Q: The target is a Clan AA aspartic protease from Calotrichaceae, possibly a single domain of it.

Target sequence: MLDFNRSRRLISENDTEIKVQVKLINEIDEELVSRGLLNSDQVHILETEALVDASSIRTVLPTKIAEKLGLDIRRYETVSYADGREETVGLSDPIIIQVQGRETRGGAVVTQGSEVIIGLIALETLDFVVDYENRCLIPNPKHPDYPVFRI

Starting minibinder: SDLGLSPTEQRHLAKQLARNVQQIARDNPGNLDEGRRKVAELVRRYAGYLDVLAETLAFLREAIARSGDPAFRAAAEHFARAFEEVFRELAQ

Structure prediction before any mutation:
């Protein structure tokens, strides 16, 4: 007898993943360009696929991606999980995240993982809602033409 | 309205400029005169940012000390000296 529950779980996990194209930009490089201190071709930019995960509070970058973006780690923090496990994570220099014609800014958590993850703060600032049925991000229906972010 | 750089911005620019000098060293390993001219031009372009240039030189010398490539180190040492000569001229 085949394990239908295991097969369904694997299929459901793959079917529920939501990935979007993003453009990641080193914000410090952009600031230096705006001041005439760097040329625009010296800005670190990466276009890549990101996993949408509203259960992640912060945006997450693999170390390799942070290195490609020329990001320094501003500080390291120790986090503890409910099971008592501790992990040291880096907080990066700020990035600009562009998704589907909108953008937001902020530092990211840098990890040894393999996925770029767009987290809850970024999703709320961009004012997207997650369409789990169609596996995409859509503009907030209350403000489809422009983002609204409550402070 | 302050046109100065924050410490974070200064360090980031200094790292970029140090990478630029290292690239000049990689691009001109057998043409030290051309590499030195390029380094001098870079230093003079940032003449208004002496703190950045000082930190750039420090990053560059750190990179030279860590390199295991003798050809790169030899070229980059010449360019670090050229950098420092122009920097000192500007700092007078």
């Amino acid at each position: 007898m085949l394990d239908f529950n295991r097969s369904r779980r694997l299929i459901s996990e793959n079917d529920t993943e939501i990935k979007v194209q993003v453009k990641l930009i080193n914000e410090i490089d952009e600031e230096l360009v705006s001041r005439g201190l760097l040329n625009s071709d010296q800005v670190h930019i990466l276009e890549t696929e990101a996993l949408v995960d509203a259960s992640s509070i912060r945006t997450v970058l693999p170390t390799k991606i942070a290195e490609k973006l020329g990001l320094d780690i501003r500080r390291y923090e120790t986090v503890s999980y409910a099971d008592g496990r501790e992990e040291t994570v880096g907080l990066s220099d700020p990035i600009i995240i562009q998704v589907q014609g909108r953008e937001t800014r902020g530092g990211a958590v840098v990890t040894q993982g393999s996925e770029v993850i767009i987290g809850l703060i970024a999703l709320e600032t961009l004012d997207f809602v997650v369409d789990y049925e169609n596996r995409c991000l859509i503009p907030n229906p209350k403000h489809p033409d422009y983002p609204v972010f409550r402070i | 309205s302050d046109l100065g750089l924050s410490p974070t911005e200064q360090r980031h620019l200094a790292k970029q400029l140090a990478r630029n000098v290292q690239q000049i060293a990689r691009d001109n390993p057998g043409n030290l005169d051309e590499g030195r001219r390029k380094v001098a031009e870079l230093v003079r372009r940032y003449a208004g940012y002496l703190d950045v240039l000082a930190e750039t030189l420090a990053f560059l010398r750190e990179a030279i000390a860590r390199s295991g490539d003798p050809a790169f180190r030899a070229a980059a040492e010449h360019f670090a000296r050229a950098f420092e000569e122009v920097f000192r001229e500007l700092a007078q």

A: The structures and outcomes discussed here come from a structural model, so they are plausible predictions that no measurement has checked.

Q: The first step is E9L, in the binder's first helix. E9 forms a salt bridge with target R35 and lies near target E31. What happens?

A: Predicted affinity is much higher, and this becomes the baseline. L9 rests against target E31, L32 and R35. Removing the repulsion from E31 and adding a nonpolar contact probably outweighs the lost salt bridge.

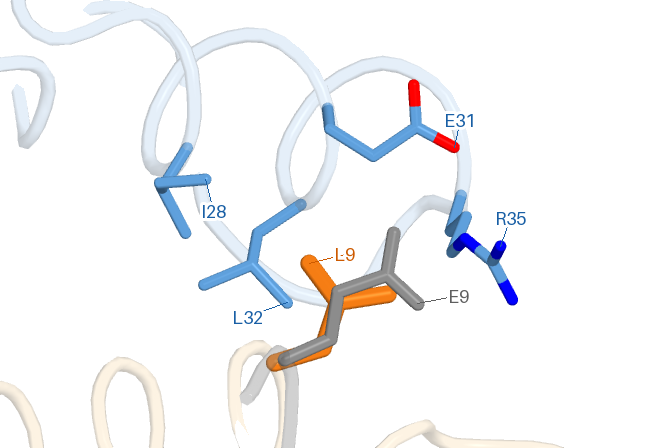
E9L beside target I28, E31, L32 and R35, with the old side chain gray, the new one orange and target residues blue. These views use one predicted model apiece and draw its polar contacts as dashes; some don't hold up in repeat predictions, and the text doesn't count them.

Q: What about L5F+Y46F? Binder L5, in a loop, touches target L37, and Y46, in the second helix, hydrogen-bonds to that residue's backbone.

A: The pair scores far below the baseline. Both phenylalanines touch L37, but F46 has no hydroxyl to make the hydrogen bond. That loss, the extra bulk at position 5, or both could be responsible.

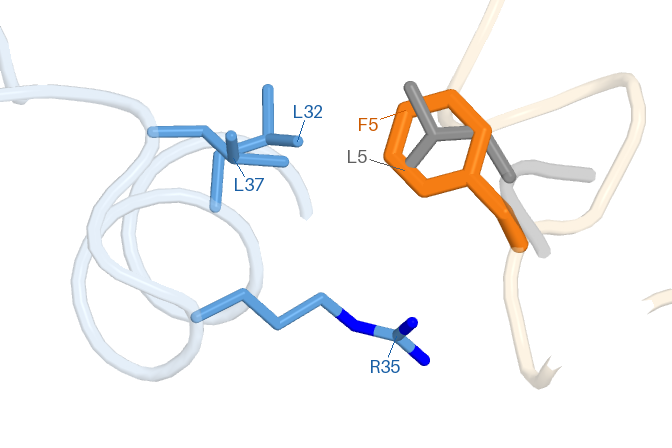
L5F with target L32, R35 and L37.

Q: And Y46A alone, at that same link to the target's L37 backbone?

A: It is expected to hurt greatly, and the model cannot place the binder reliably. Alanine lacks both ring and hydroxyl, which suggests that the tyrosine helps anchor this target loop.

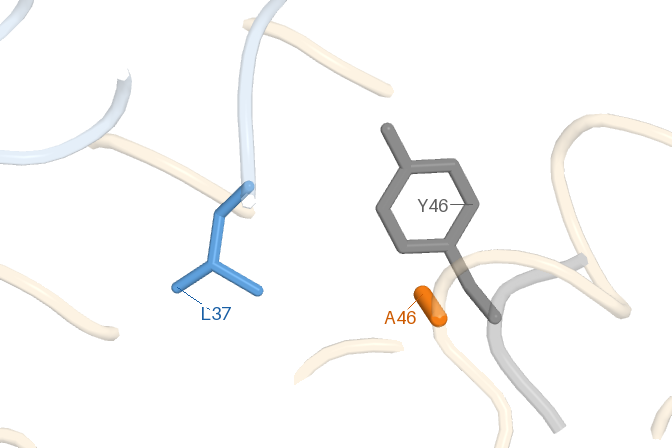
Y46A with target L37.

Q: Next is T8R, in the first helix. T8 only grazes target I28 and R74.

A: By the score it is far inferior. R8 forms a salt bridge with target D93 but lies against the likewise positive R74. Binder L9 loses target L32 and R35, while binder H12 trades its hydrogen bond to D93 for one to D29 and touches L32. The helix seems to shift at the expense of L9's packing.

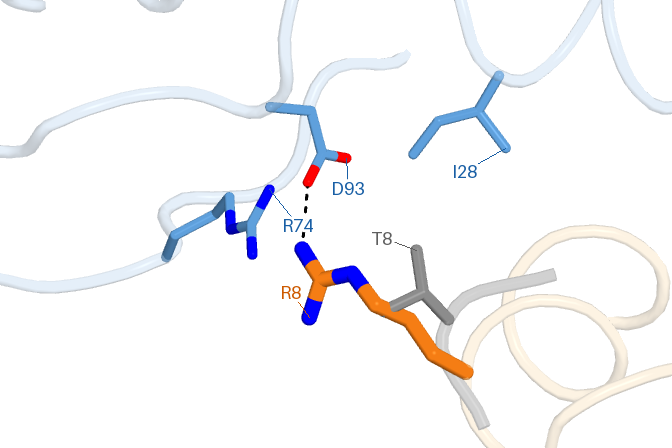
T8R with target I28, R74 and D93.

Q: How does T8R+Q16H+A40E fare? T8 again skims target I28 and R74, Q16 rests against target L38, and A40, in the second helix, has no lasting contact.

A: It scores above the baseline, and all three replacements carry forward. R8 touches I28 and R74 and bridges to D93. H16 keeps L38 and adds a hydrogen bond to target D29, though binder L13 loses L38. E40 makes no regular contact. Since T8R alone is unfavorable, its companions apparently matter, perhaps through H16's new bond, but neither is tested separately.

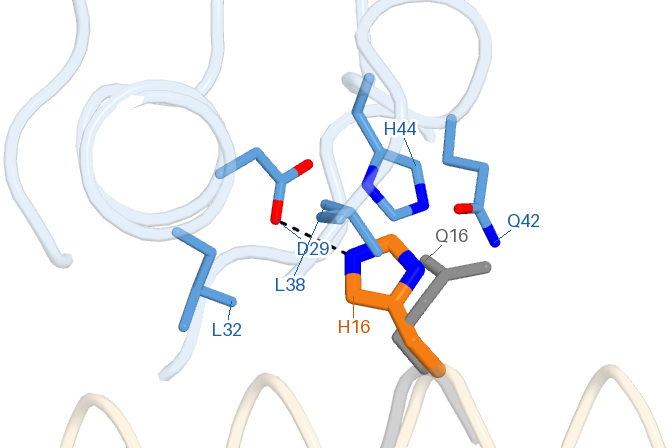
Q16H with target D29, L32, L38, Q42 and H44.

Q: Now take L9A+L13N+K15L, all in the first helix. L9 touches target E31, L32 and R35, L13 touches L32 and L37, and K15 pairs with D72.

A: Predicted affinity is much lower, and no dependable binding arrangement emerges. Shrinking one leucine and making the other polar probably undermines the hydrophobic center of the interface. The lysine's charge goes too, so the blame cannot be divided.

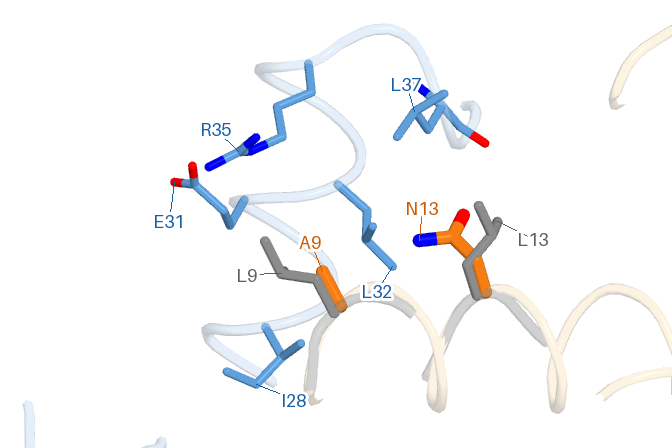
L9A+L13N laid onto the earlier design's pose, with target I28, E31, L32, R35 and L37.

Q: What of L13M+K15V, where L13 meets target L32 and L37 and K15 has its salt bridge to D72?

A: This also falls far below the baseline in score, with the binder's placement uncertain. Flexible methionine may fit less snugly than leucine, while valine lacks the charge and is less suited to a helix. Either could contribute.

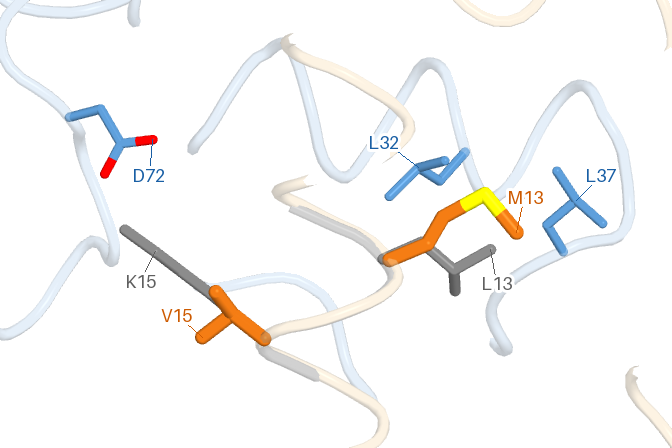
L13M+K15V laid onto the earlier design's pose, with target L32, L37 and D72.

Q: Consider R8T+H12Q+H16P. R8 contacts target I28, R74 and D93. H12 touches I28 and hydrogen-bonds to D72 and D93, while H16 bonds to D29 and touches L38.

A: The combination is expected to hurt badly, and the model settles on no trustworthy complex. Proline is the natural suspect, because it lacks the backbone NH that a helix needs, but this step cannot judge the replacements individually.

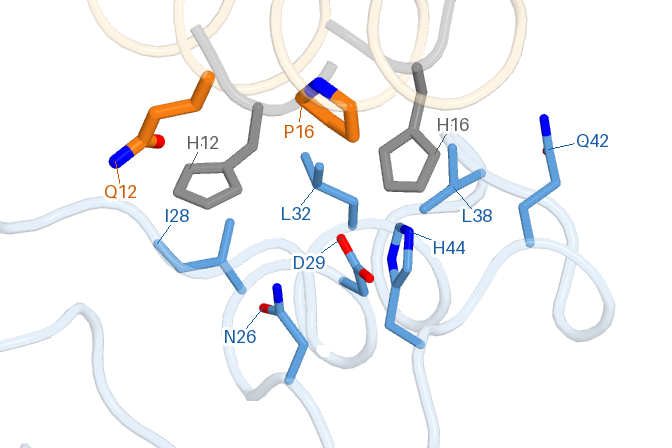
H12Q+H16P with target N26, I28, D29, L32, L38, Q42 and H44.

Q: What follows from G4R+R11Y+R19E? G4, in the opening loop, brushes target R35. In the first helix, R11 forms a salt bridge with target D72 and R19 just reaches H44.

A: The score is about level, so the baseline stays. Y11 lies against D72, while R4 and E19 find no lasting partner. Binder K15 also loses its bridge to D72, and R8 its packing against R74. The D72 salt bridges thus look dispensable here, unless the tyrosine compensates.

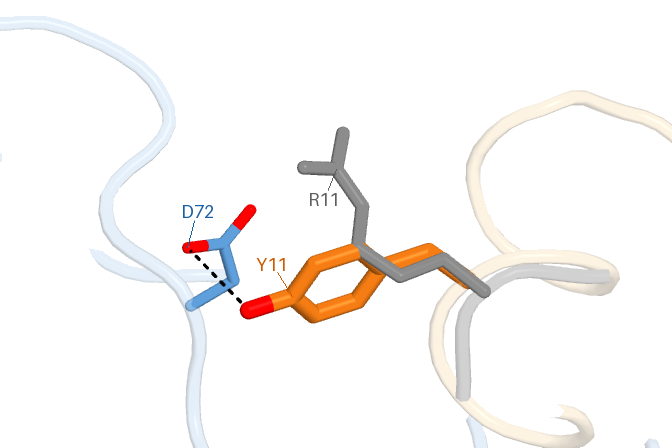
R11Y with target D72.

Q: And L5W+Y46R+Y49V? L5 and Y49, both in binder loops, touch target L37, and Y46 bonds to its backbone.

A: The result is greatly inferior by the score. W5 still touches L37 and R46 keeps the backbone hydrogen bond, but V49 no longer reaches the target. The bond alone is apparently insufficient, and the shape of the side chains surrounding L37 probably matters too.

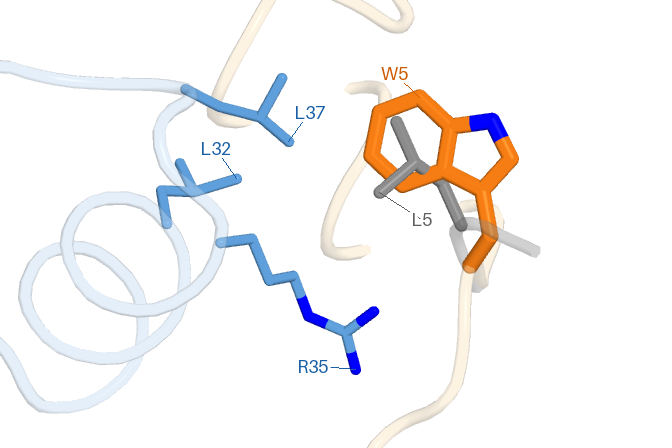
L5W with target L32, R35 and L37.

Q: Then comes L5W+L9F+R11K. L5 meets target L37, L9 meets E31, L32 and R35, and R11 pairs with D72.

A: Predicted affinity drops far below the baseline's. Each new residue keeps its predecessor's partners, so the contacts do not explain the drop. One possibility is that large rings fit poorly where the leucines sit.

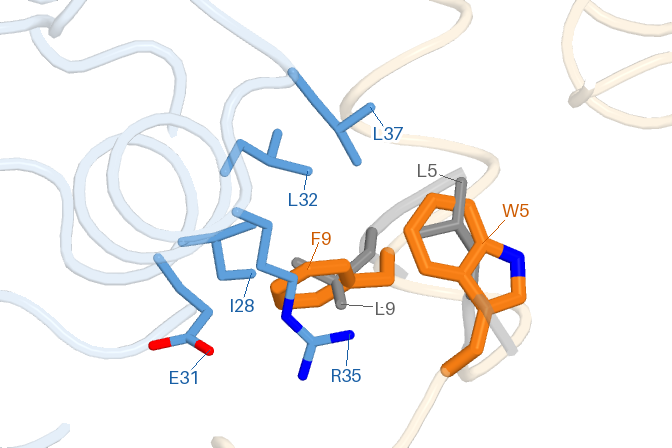
L9F+L5W with target I28, E31, L32, R35 and L37.

Q: What does R8E do? R8 touches target I28, lies against positive R74 and bridges to D93.

A: Little change is expected, and R8 is retained. E8 only skims R74. Losing attraction to D93 may be offset by losing repulsion from R74, leaving neither charge with a clear advantage.

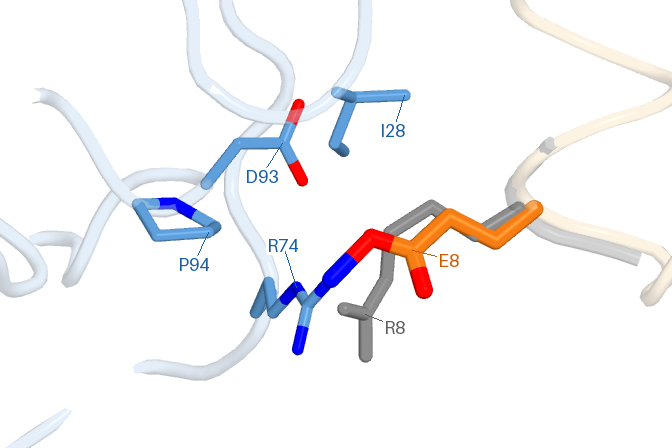
R8E with target I28, R74, D93 and P94.

Q: How about G4E+L5Y+H16R? G4 lightly touches target R35, L5 rests against L37, and H16 contacts L38 and bonds to D29.

A: It scores far below the baseline. R16 forms a salt bridge with D29, bonds to target Q42's backbone and touches H44, but E4 and Y5 have no stable contact. Binder L3 now meets L37, and H12 moves from D93 to D29 and L32. The rearranged opening loop may cost more than arginine's contacts return, though no replacement is isolated.

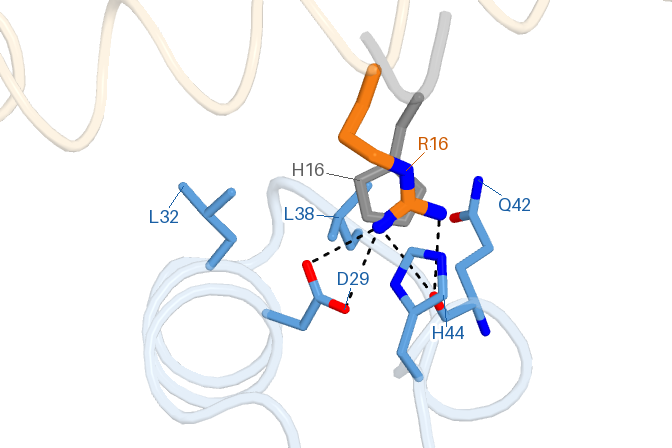
H16R with target D29, L32, L38, Q42 and H44.

Q: Take H12F+K15M. H12 touches target I28 and bonds to D72 and D93, and K15 pairs with D72.

A: These are expected to hurt substantially. F12 lies against I28, D72 and D93 without hydrogen bonding, and M15 loses touch with the target. Covering acidic groups with a nonpolar ring while removing their polar partners is probably costly.

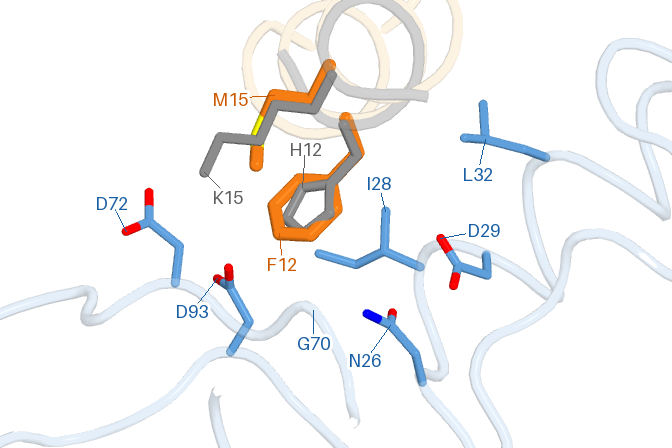
H12F+K15M with target N26, I28, D29, L32, G70, D72 and D93.

Q: What about D2S+H12Q? D2, in the opening loop, has no regular target contact, and H12 has the same links to target I28, D72 and D93.

A: This pair is superior by the score and becomes the baseline. S2 stays clear of the target. Q12 touches I28 and L32 and hydrogen-bonds to D29 and the backbone of G70. Its flexible amide plausibly suits this mixed polar and nonpolar site, although D2S may contribute. The result also strengthens the suspicion of proline in R8T+H12Q+H16P.

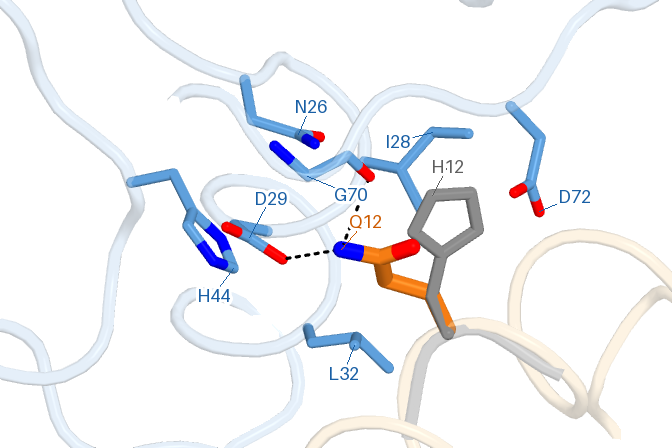
H12Q with target N26, I28, D29, L32, H44, G70 and D72.

Q: And R8Q, with R8 still against target I28 and R74 and paired with D93?

A: Predicted affinity is roughly unchanged, so R8 stays. Q8 only brushes I28 and R74. As with glutamate, the outcome suggests that the D93 salt bridge brings little net benefit.

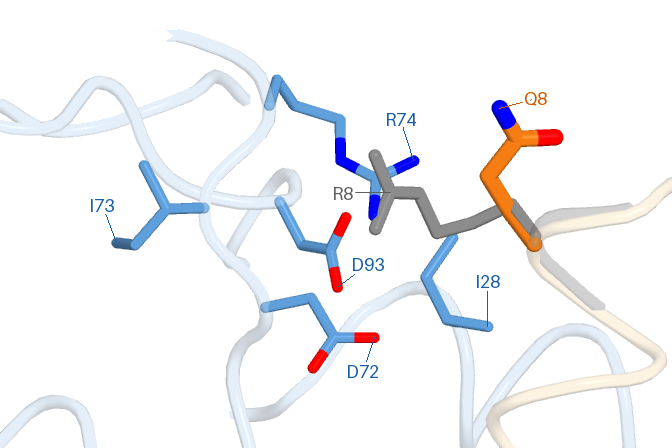
R8Q with target I28, D72, I73, R74 and D93.

Q: Which design comes out best overall?

A: The one carrying D2S+T8R+E9L+H12Q+Q16H+A40E. It scores far above the starting design, and its interface is modelled with confidence.

Final sequence: SSLGLSPRLQRQLAKHLARNVQQIARDNPGNLDEGRRKVEELVRRYAGYLDVLAETLAFLREAIARSGDPAFRAAAEHFARAFEEVFRELAQ

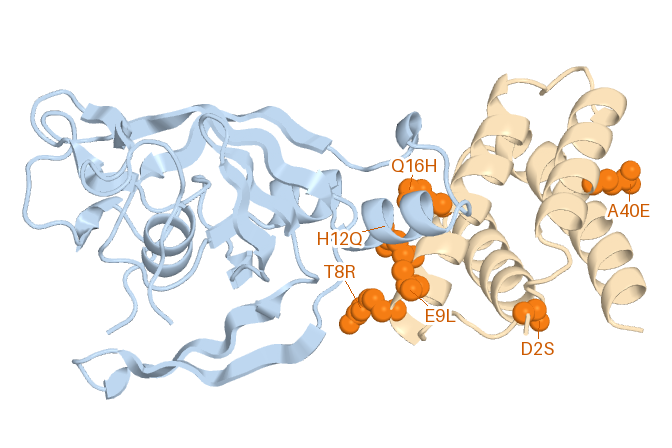
The whole final complex, with the target pale blue, the binder pale orange and side chains that differ from the start as orange spheres.

Q: What does this target want from a binder?

A: The predictions favor a closely fitted nonpolar patch over target L32 and L37. Leucine at binder position 9, rather than glutamate beside target E31, is the clearest gain. Binder L5, L13 and Y49 surround L37, while Y46 bonds to its backbone. Y46's importance is tested directly, whereas the case for those three rests on combined replacements.

Alongside that patch, the predictions favor hydrogen-bonding side chains: glutamine at binder position 12 for target D29 and G70, and histidine at 16 for D29. Binder N20 also bonds to target Q42, but is never varied. Charge appears less decisive, since position 8 accepts arginine, glutamate or glutamine in the later baselines, and the bridges from R11 and K15 to target D72 can be lost at little predicted cost.

The predictions argue against removing Y46 and, less directly, against aromatic rings at binder positions 5 and 9, replacing L13, a nonpolar ring at 12, and proline within the first helix. They also caution against adding a salt bridge that disturbs the neighboring leucine packing.